# Designing a nanobody against an HTH HARE-type domain protein

How does a binder grip a surface made largely of charged and polar side chains? Such groups are already well served by water, so burying them pays only if they find good partners. This site, on an HTH HARE-type domain-containing protein from a Verrucomicrobiota bacterium, combines a highly charged helical face with loops offering exposed backbone and a few nonpolar side chains.

Target sequence: MTKEELIFKKSELQRQIGALKQKVEAIDRVLEMLAEDGPTAASTGRYTKMSVANAIVDFLSRTPGEFMHVSGIAAALKLGGIKSKSPNFTTIVSSTCNRLATGKKQKLVRGKQAGPKTFAFAVPERLDRKE

Starting nanobody (VHH): EVQLVESGGGVVQPGGSLRLSCVASRIDYTLKQVAWYRQTPGNQRDWLATISRSGSTYYADSVKGRFTVSRDNAKNTVYLQMNSLRPEDTALYYCRDTRYNYWGQGTLVTVSS

The two are predicted to dock like this:
Amino acid sequence: MTKEELIFKKSELQRQIGALKQKVEAIDRVLEMLAEDGPTAASTGRYTKMSVANAIVDFLSRTPGEFMHVSGIAAALKLGGIKSKSPNFTTIVSSTCNRLATGKKQKLVRGKQAGPKTFAFAVPERLDRKE
Amino acid sequence: EVQLVESGGGVVQPGGSLRLSCVASRIDYTLKQVAWYRQTPGNQRDWLATISRSGSTYYADSVKGRFTVSRDNAKNTVYLQMNSLRPEDTALYYCRDTRYNYWGQGTLVTVSS
């Protein structure tokens, strides 16, 4: 293994650590929300009859403008009782978030960095109202 | 009860730079995810940039490459570095803690040609 190969391997591991930190941050936020709301949010089944798209927008609208990684969004929807036939629900959430962020009536904003694409999304802060 | 406080606004010529700061009014409040916005008269506030608690940054297309958001957690401060300023960047600039929706009163940036 050359010096150059070791440098590349180190940078790839650093990238992976960064991605994992975003996922942990999102899960921590969901855990904090559960502590704030108590058991009613998870036990009420809020998302049992919602589409994935509507549930994503509903969940993120609790904190407009706050970006969250799709792993945390998926966890929150599952805790809210979302029904899904797919074994890869986080992938469903990711593809749905991307669609919602790229349409003419953009409901989500994708987190964009100067570098690699990110999987974090937010509902835009509603700015046409004061109060 | 927490308010945010912006500082660093002023008058600059086109092409100039400014660095804005955002702090909390209470020493015991640690900033969470913080976003920057700007507003011109008669218009909605536009989102510009956001920084997460772990330091991940996100930008609106209109300012990507010219503005950089950063944080110094030891000082509990978030910054917005604005470069290559243009007259259309003239606005009142706000920071916001998105967890609890705490806002500042804004700091004025004027880019005068």

Every structure and binding effect here is a computational prediction, with no experimental measurement behind it. Residues are numbered sequentially along each chain, not by an antibody scheme. Mutations are always in the binder, and each design is compared with the parent, the best design so far.

## Tyr59Trp

Q: Does Tyr59Trp improve predicted binding to the target?

A: Yes, greatly. The starting nanobody has no reliable pose, whereas this design docks with Trp59, in CDR2, hydrogen-bonded backbone to backbone with target Lys112. Tyrosine has the same backbone, so that bond alone does not explain the gain; the larger ring may help settle this segment. This design becomes the parent.

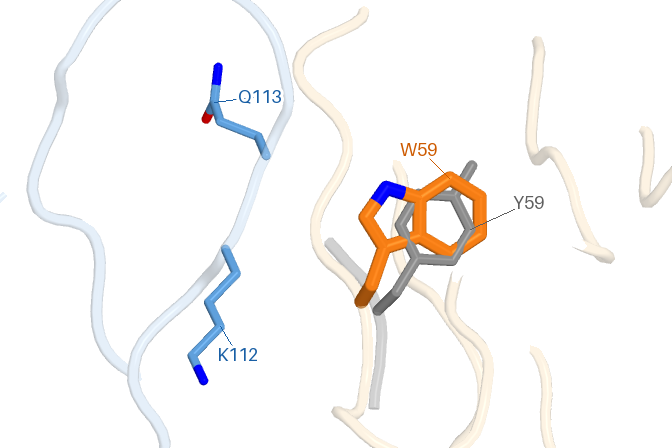
Tyr59Trp near target Lys112 and Gln113, with the old side chain gray, the new one orange and target residues blue. In every panel, a dashed line is a polar contact in that particular model; the text follows the consensus of the predictions, so the two can differ.

## Ser52Pro

Q: What consequence does Ser52Pro have for modelled binding?

A: It becomes much weaker. Ser52 in CDR2 hydrogen-bonds to target Glu25, while proline only grazes Glu25 and Arg29. Losing the hydroxyl donor probably matters, and new packing by binder Tyr58 and Trp59 on the target's Lys112–Gln113 loop does not compensate.

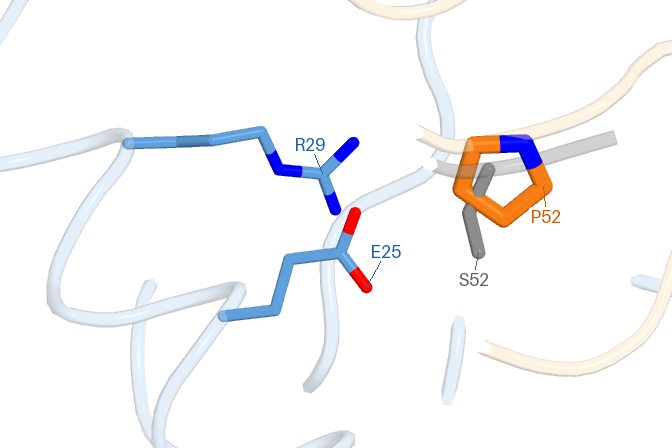
Ser52Pro beside target Glu25 and Arg29.

## Thr98Leu

Q: Does the Thr98Leu design retain less predicted affinity than the parent?

A: Yes, far less. Both side chains at this CDR3 position rest on target Gly65 and Glu66, and the design even gains contacts elsewhere, including a hydrogen bond from binder Tyr37 to target Glu125. The contacts do not explain the loss.

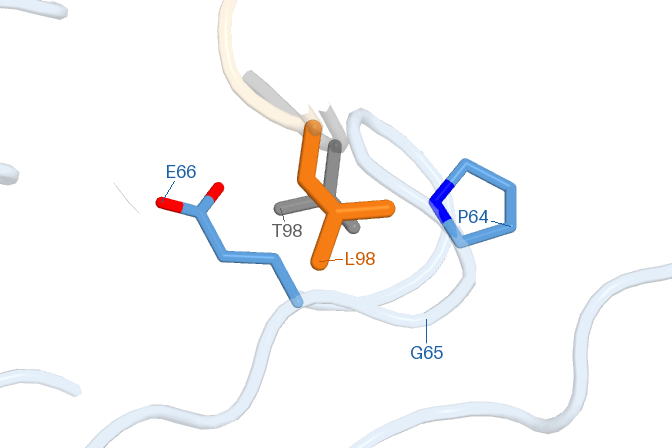
Thr98Leu with target Pro64, Gly65 and Glu66.

## Thr50Tyr/Ser52Thr

Q: Is computed binding better after Thr50Tyr/Ser52Thr, or not?

A: It is much worse, and no dependable pose emerges. In the parent's CDR2, Thr50 lies against target Phe67 and Ser52 bonds to target Glu25. Both replacements add bulk, so crowding is plausible, but either could be responsible.

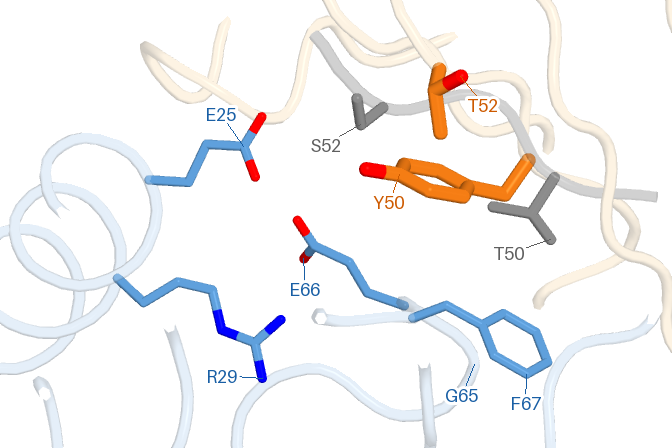
Thr50Tyr/Ser52Thr near target Glu25, Arg29, Glu66 and Phe67.

## Gln33Phe/Arg99Lys

Q: Is Gln33Phe/Arg99Lys predicted to be beneficial, detrimental or neutral?

A: Strongly detrimental, leaving the docking uncertain. Gln33 in CDR1 packs on target Glu66 and Phe67 and hydrogen-bonds to the Phe67 backbone, which a phenyl ring cannot do. Arg99 in CDR3 bonds to the target's Arg29 backbone, touches Met33 and forms a salt bridge with Glu36. Lysine keeps the charge but has less reach. The two effects cannot be separated.

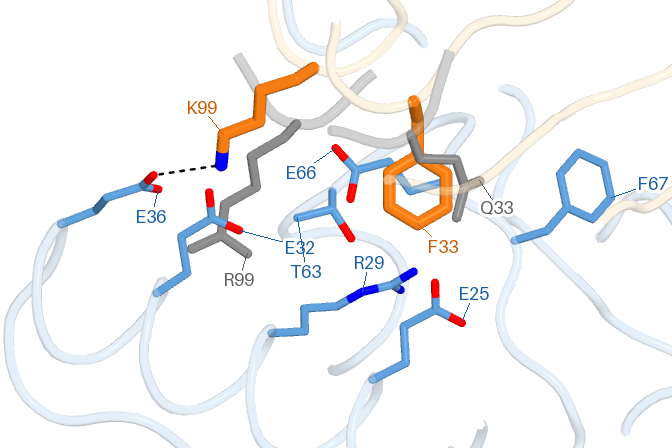
Gln33Phe/Arg99Lys among target Arg29, Glu32, Glu36, Glu66 and Phe67.

## Arg53His/Ser56Asp/Arg99Leu

Q: Does Arg53His/Ser56Asp/Arg99Leu represent an improvement in modelled binding?

A: No, a large regression, without a credible pose. In the parent, Arg53 in CDR2 pairs with target Glu32, Arg99 with target Glu36, and Ser56 hydrogen-bonds to target Gln22. Removing two positive charges and adding a negative one probably suits this glutamate-rich helix poorly.

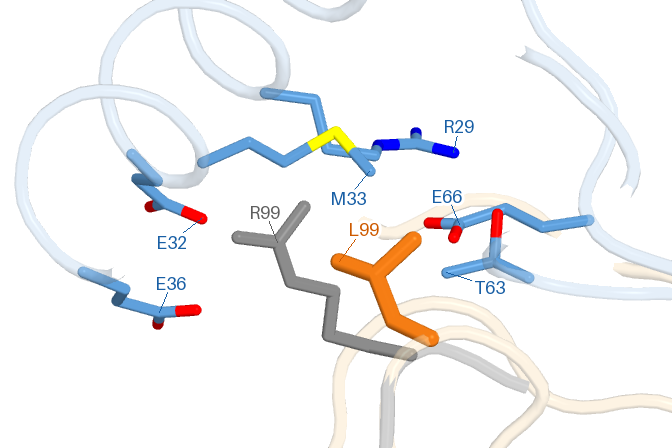
Arg99Leu laid onto the parent's pose, near target Arg29, Glu32, Met33 and Glu36.

## Ser52Leu

Q: What does Ser52Leu do to predicted binding?

A: It weakens it sharply, and the binder no longer docks convincingly. Leucine cannot hydrogen-bond to target Glu25. Since proline also fares badly, as does threonine in a pair, position 52 seems to need both a hydroxyl and small size.

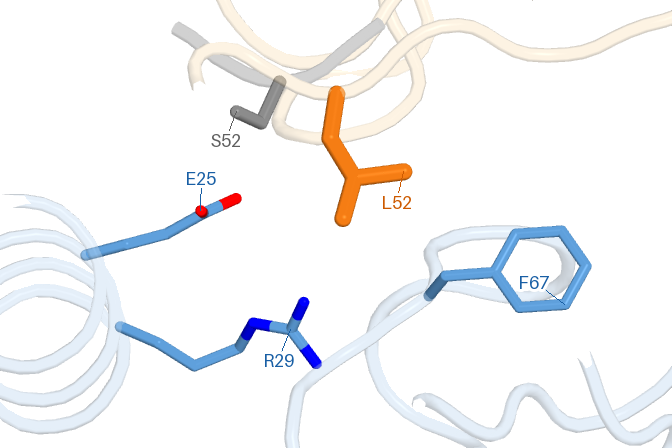
Ser52Leu beside target Glu25, Arg29 and Phe67.

## Arg53Lys/Ser56Ala

Q: Does Arg53Lys/Ser56Ala retain less computed affinity than the parent?

A: No, it holds more. Lys53 preserves both the salt bridge to target Glu32 and the bond from its own backbone to target Glu25. Ala56 gives up the hydrogen bond to target Gln22 but still packs there, so that bond appears dispensable. Binder Tyr37 gains packing on target Leu127, while binder Arg99 moves near the like-charged target Arg29. Neither mutation can be credited alone, and both pass into the new parent.

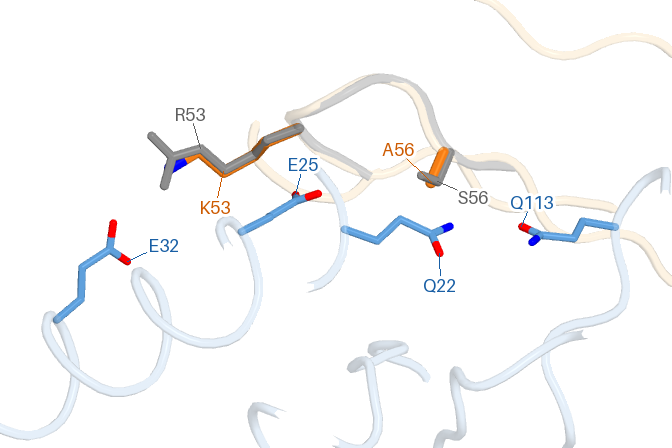
Arg53Lys/Ser56Ala with target Gln22, Glu25, Glu32 and Gln113.

## Tyr58Lys

Q: After Tyr58Lys, is binding expected to be better, or not?

A: Much worse, with no trustworthy pose. Tyr58 in CDR2 links the target's helix and loops, hydrogen-bonding to Gln22 while packing on Phe67, Gly111, Gln113 and Ala120. A flexible, charged lysine is probably a poor substitute for a flat ring in this partly nonpolar recess.

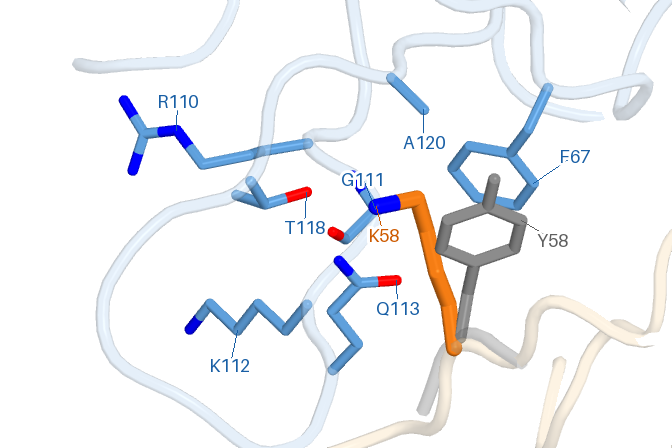
Tyr58Lys laid onto the parent's pose, near target Phe67, Gly111, Gln113 and Ala120.

## Trp59Tyr/Arg99Val

Q: Which label fits the prediction for Trp59Tyr/Arg99Val: beneficial, detrimental or neutral?

A: Highly detrimental, and the pose becomes unreliable. The parent's Trp59 bonds to the target's Lys112 backbone and packs on Gln113. Its Arg99 now lies on target Arg29 and pairs with Glu32, which valine cannot do. Undoing Tyr59Trp could be enough to explain the loss, though valine may contribute.

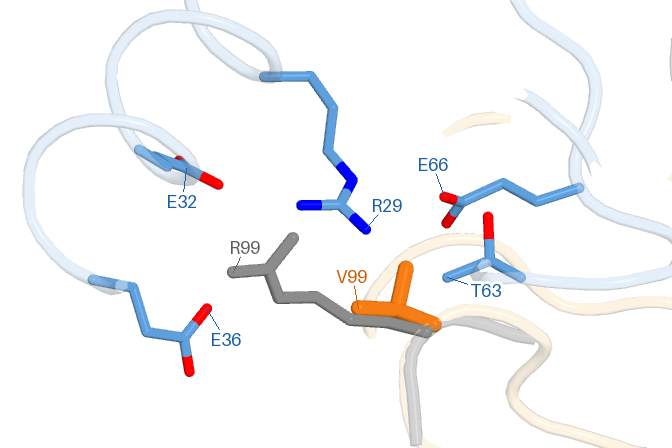
Arg99Val laid onto the parent's pose, near target Arg29, Glu32 and Glu36.

## Arg96Tyr/Arg99Met/Tyr100Val

Q: Does Arg96Tyr/Arg99Met/Tyr100Val improve computed binding?

A: No, it is a large step back. In CDR3, Tyr96 still touches target Glu125 but loses arginine's salt bridge to it and the hydrogen bond to the target's Pro64 backbone. Met99 packs on target Arg29 without pairing with Glu32, and Val100 drops a faint contact with target Glu36. The lost charge pairs are a likely cause, though no mutation is isolated.

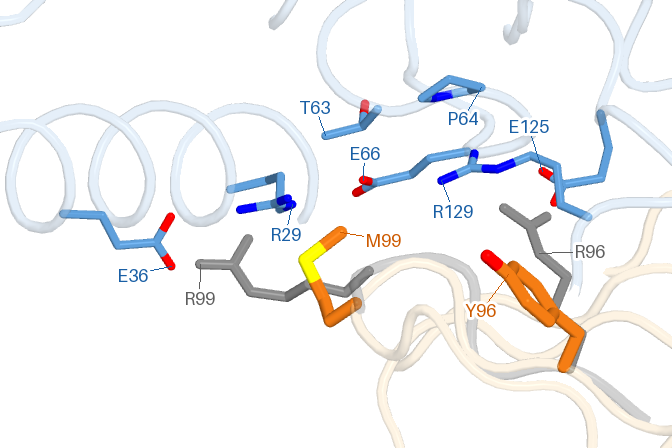
Arg96Tyr and Arg99Met with target Arg29, Glu36, Pro64 and Glu125.

## Asp28Thr/Ser54Tyr/Arg99Trp

Q: What consequence does Asp28Thr/Ser54Tyr/Arg99Trp have for predicted binding?

A: It becomes stronger. Binder position 28, in CDR1, makes no lasting contact before or after. Ser54 in CDR2 bonds only to target Glu25. Tyr54 keeps the backbone bond to Glu25, spreads over target Lys21, Val24 and Glu25, and hydrogen-bonds to target Asp28.

Trp99 gives up the Glu32 salt bridge but removes the positive charge beside target Arg29. It lies across target Asp28, Arg29 and Glu32, with a backbone hydrogen bond to Arg29. Both rings plausibly help by covering the carbon-rich stems of charged side chains, although their shares are unknown. All three mutations enter the new parent.

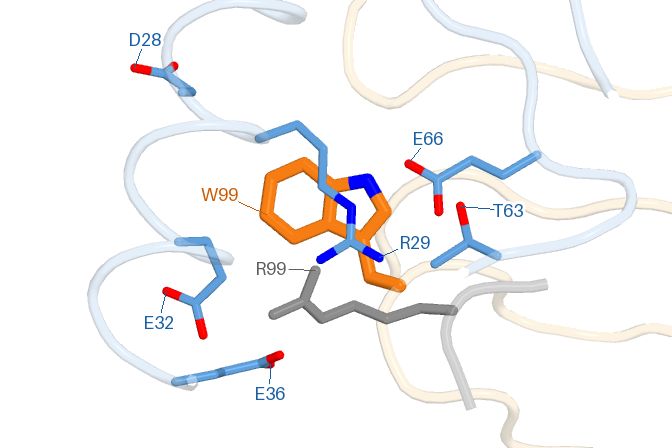
Arg99Trp against target Asp28, Arg29, Glu32 and Glu36.

## Tyr54Lys/Ala56Val

Q: Is Tyr54Lys/Ala56Val expected to retain less affinity than the parent?

A: Yes, it retains less. Lys54 keeps its contacts with target Glu25 but loses Lys21, Val24 and the bond to Asp28. Val56 still packs on target Gln22, while binder Tyr58 loses its hydrogen bond to that residue. Reduced helix coverage or crowding by valine could each contribute.

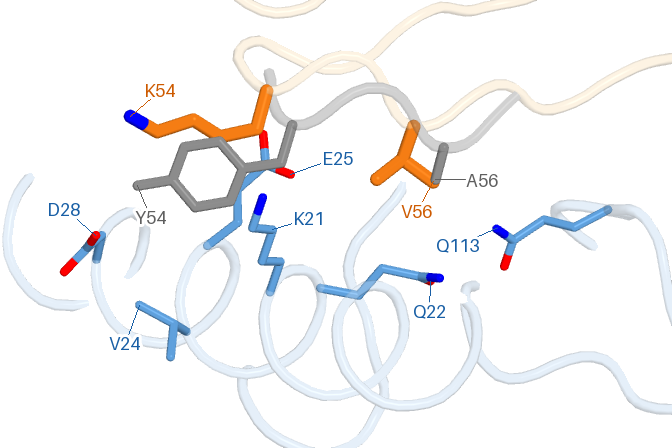
Tyr54Lys/Ala56Val along target Lys21, Gln22, Val24, Glu25 and Asp28.

## Tyr58Leu

Q: Is modelled binding better after Tyr58Leu, or not?

A: It is far worse, and no clear pose remains. The parent's Tyr58 bonds to target Gln22 and packs on Phe67, Gly111, Thr118 and Ala120. Leucine is nonpolar but lacks the flat ring and hydroxyl, suggesting that hydrophobicity alone is not enough.

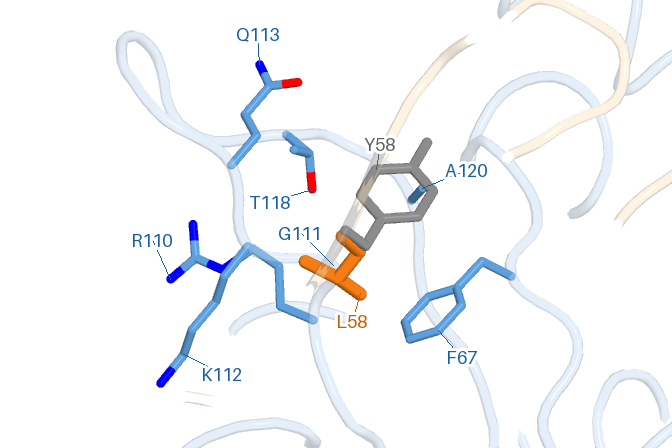
Tyr58Leu laid onto the parent's pose, near target Phe67, Gly111, Thr118 and Ala120.

## Tyr100Met

Q: Is the computed effect of Tyr100Met beneficial, detrimental or neutral?

A: Roughly neutral, so the parent stays. Tyr100 hydrogen-bonds to target Glu32 and packs on Glu32 and Glu36, whereas methionine merely brushes Glu36. Those contacts may be worth little, or be offset by shifts elsewhere, such as binder Trp47 reaching target Val109.

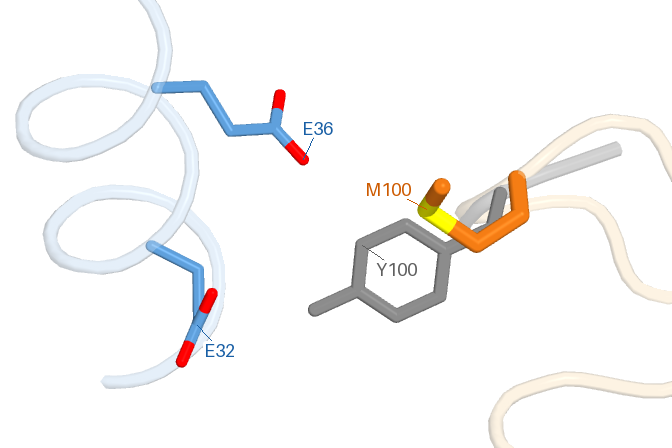
Tyr100Met beside target Glu32 and Glu36.

## Ala56Asn/Tyr58Ser

Q: Does Ala56Asn/Tyr58Ser represent an improvement in predicted binding?

A: No, a major regression, with no settled pose. Asparagine adds bulk where Ala56 meets target Gln22, and serine is too short to fill Tyr58's place beside target Phe67. Given the single mutations at position 58, losing the ring probably suffices.

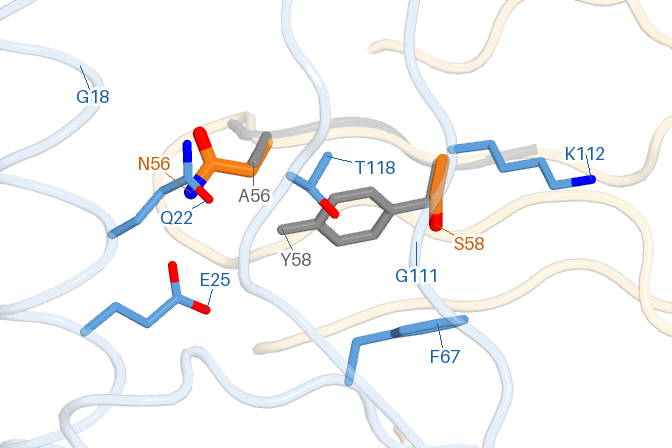
Ala56Asn/Tyr58Ser laid onto the parent's pose, near target Gln22, Phe67, Gly111 and Thr118.

## Tyr54Leu/Thr57Leu/Asn101Asp

Q: How does Tyr54Leu/Thr57Leu/Asn101Asp affect modelled binding?

A: It becomes weaker. Leu54 keeps its contacts with target Lys21 and Glu25 but loses Val24 and the bond to Asp28. Position 57 in CDR2 only skims target Lys112 and Gln113 either way, and position 101 in CDR3 makes no stable contact. Losing Tyr54 is the likeliest cause, though it is not tested alone.

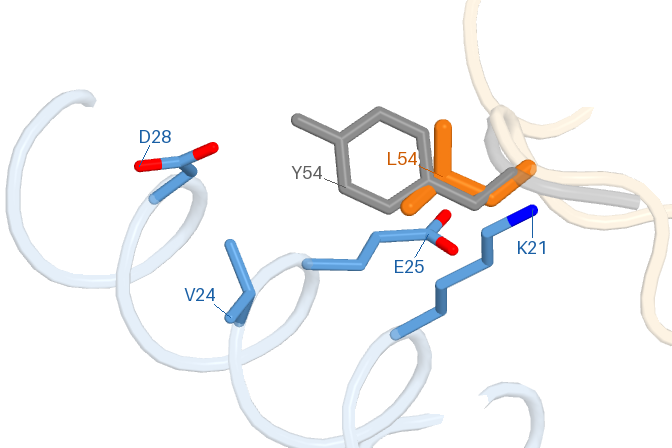
Tyr54Leu with target Lys21, Val24, Glu25 and Asp28.

## Tyr58Gln

Q: Does the Tyr58Gln design retain less predicted affinity than the parent?

A: Yes, much less, and its placement is uncertain. Glutamine can hydrogen-bond but offers no ring to pack on target Phe67, Gly111, Thr118 and Ala120. All the replacements tried here suggest that tyrosine's shape matters, perhaps together with its hydroxyl.

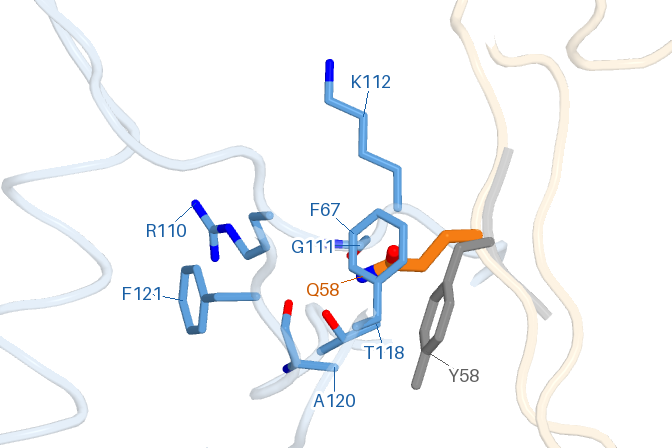
Tyr58Gln laid onto the parent's pose, near target Phe67, Gly111, Thr118 and Ala120.

## The resulting design

The best design carries Asp28Thr/Arg53Lys/Ser54Tyr/Ser56Ala/Tyr59Trp/Arg99Trp. It has a confidently modelled interface and is predicted to bind far better than the start.

Final sequence: EVQLVESGGGVVQPGGSLRLSCVASRITYTLKQVAWYRQTPGNQRDWLATISKYGATYWADSVKGRFTVSRDNAKNTVYLQMNSLRPEDTALYYCRDTWYNYWGQGTLVTVSS

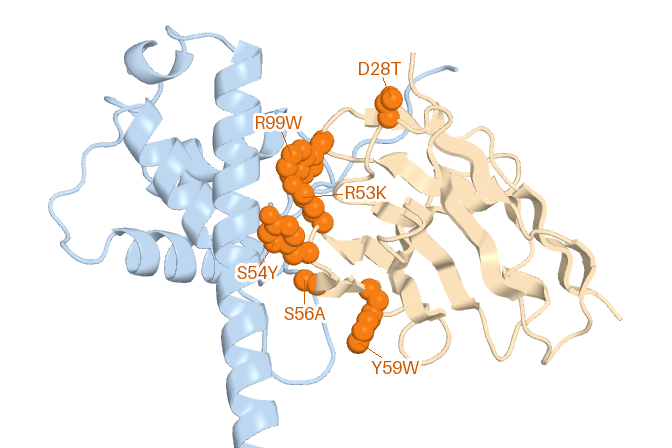
The final complex, with the target pale blue, the binder pale orange and side chains that differ from the start as orange spheres.

## What this target wants from a binder

The predictions most clearly favor three CDR2 residues: Trp59 along the target's Lys112–Ala114 loop, Tyr58 between target Gln22 and Phe67, and a small Ser52 bonded to target Glu25. Thr98 against target Glu66 is also preferred over leucine.

On the target's helix, they favor aromatic cover from binder Tyr54 and Trp99, alongside Lys53 and a compact Ala56, though this evidence comes from combined mutations. The model also places binder Gln33, Trp47 and Thr50 around target Phe67, and Tyr37, Arg45 and Trp103 on target Leu127. Binder Arg96 pairs with target Glu125, and Asp61 with target Lys112.

The predictions argue against nonaromatic residues at binder positions 54 and 58, extra bulk at 52 or 98, and, more tentatively, stripping away the positive charges that face the target's glutamates. Position 100 appears more forgiving, at least of methionine.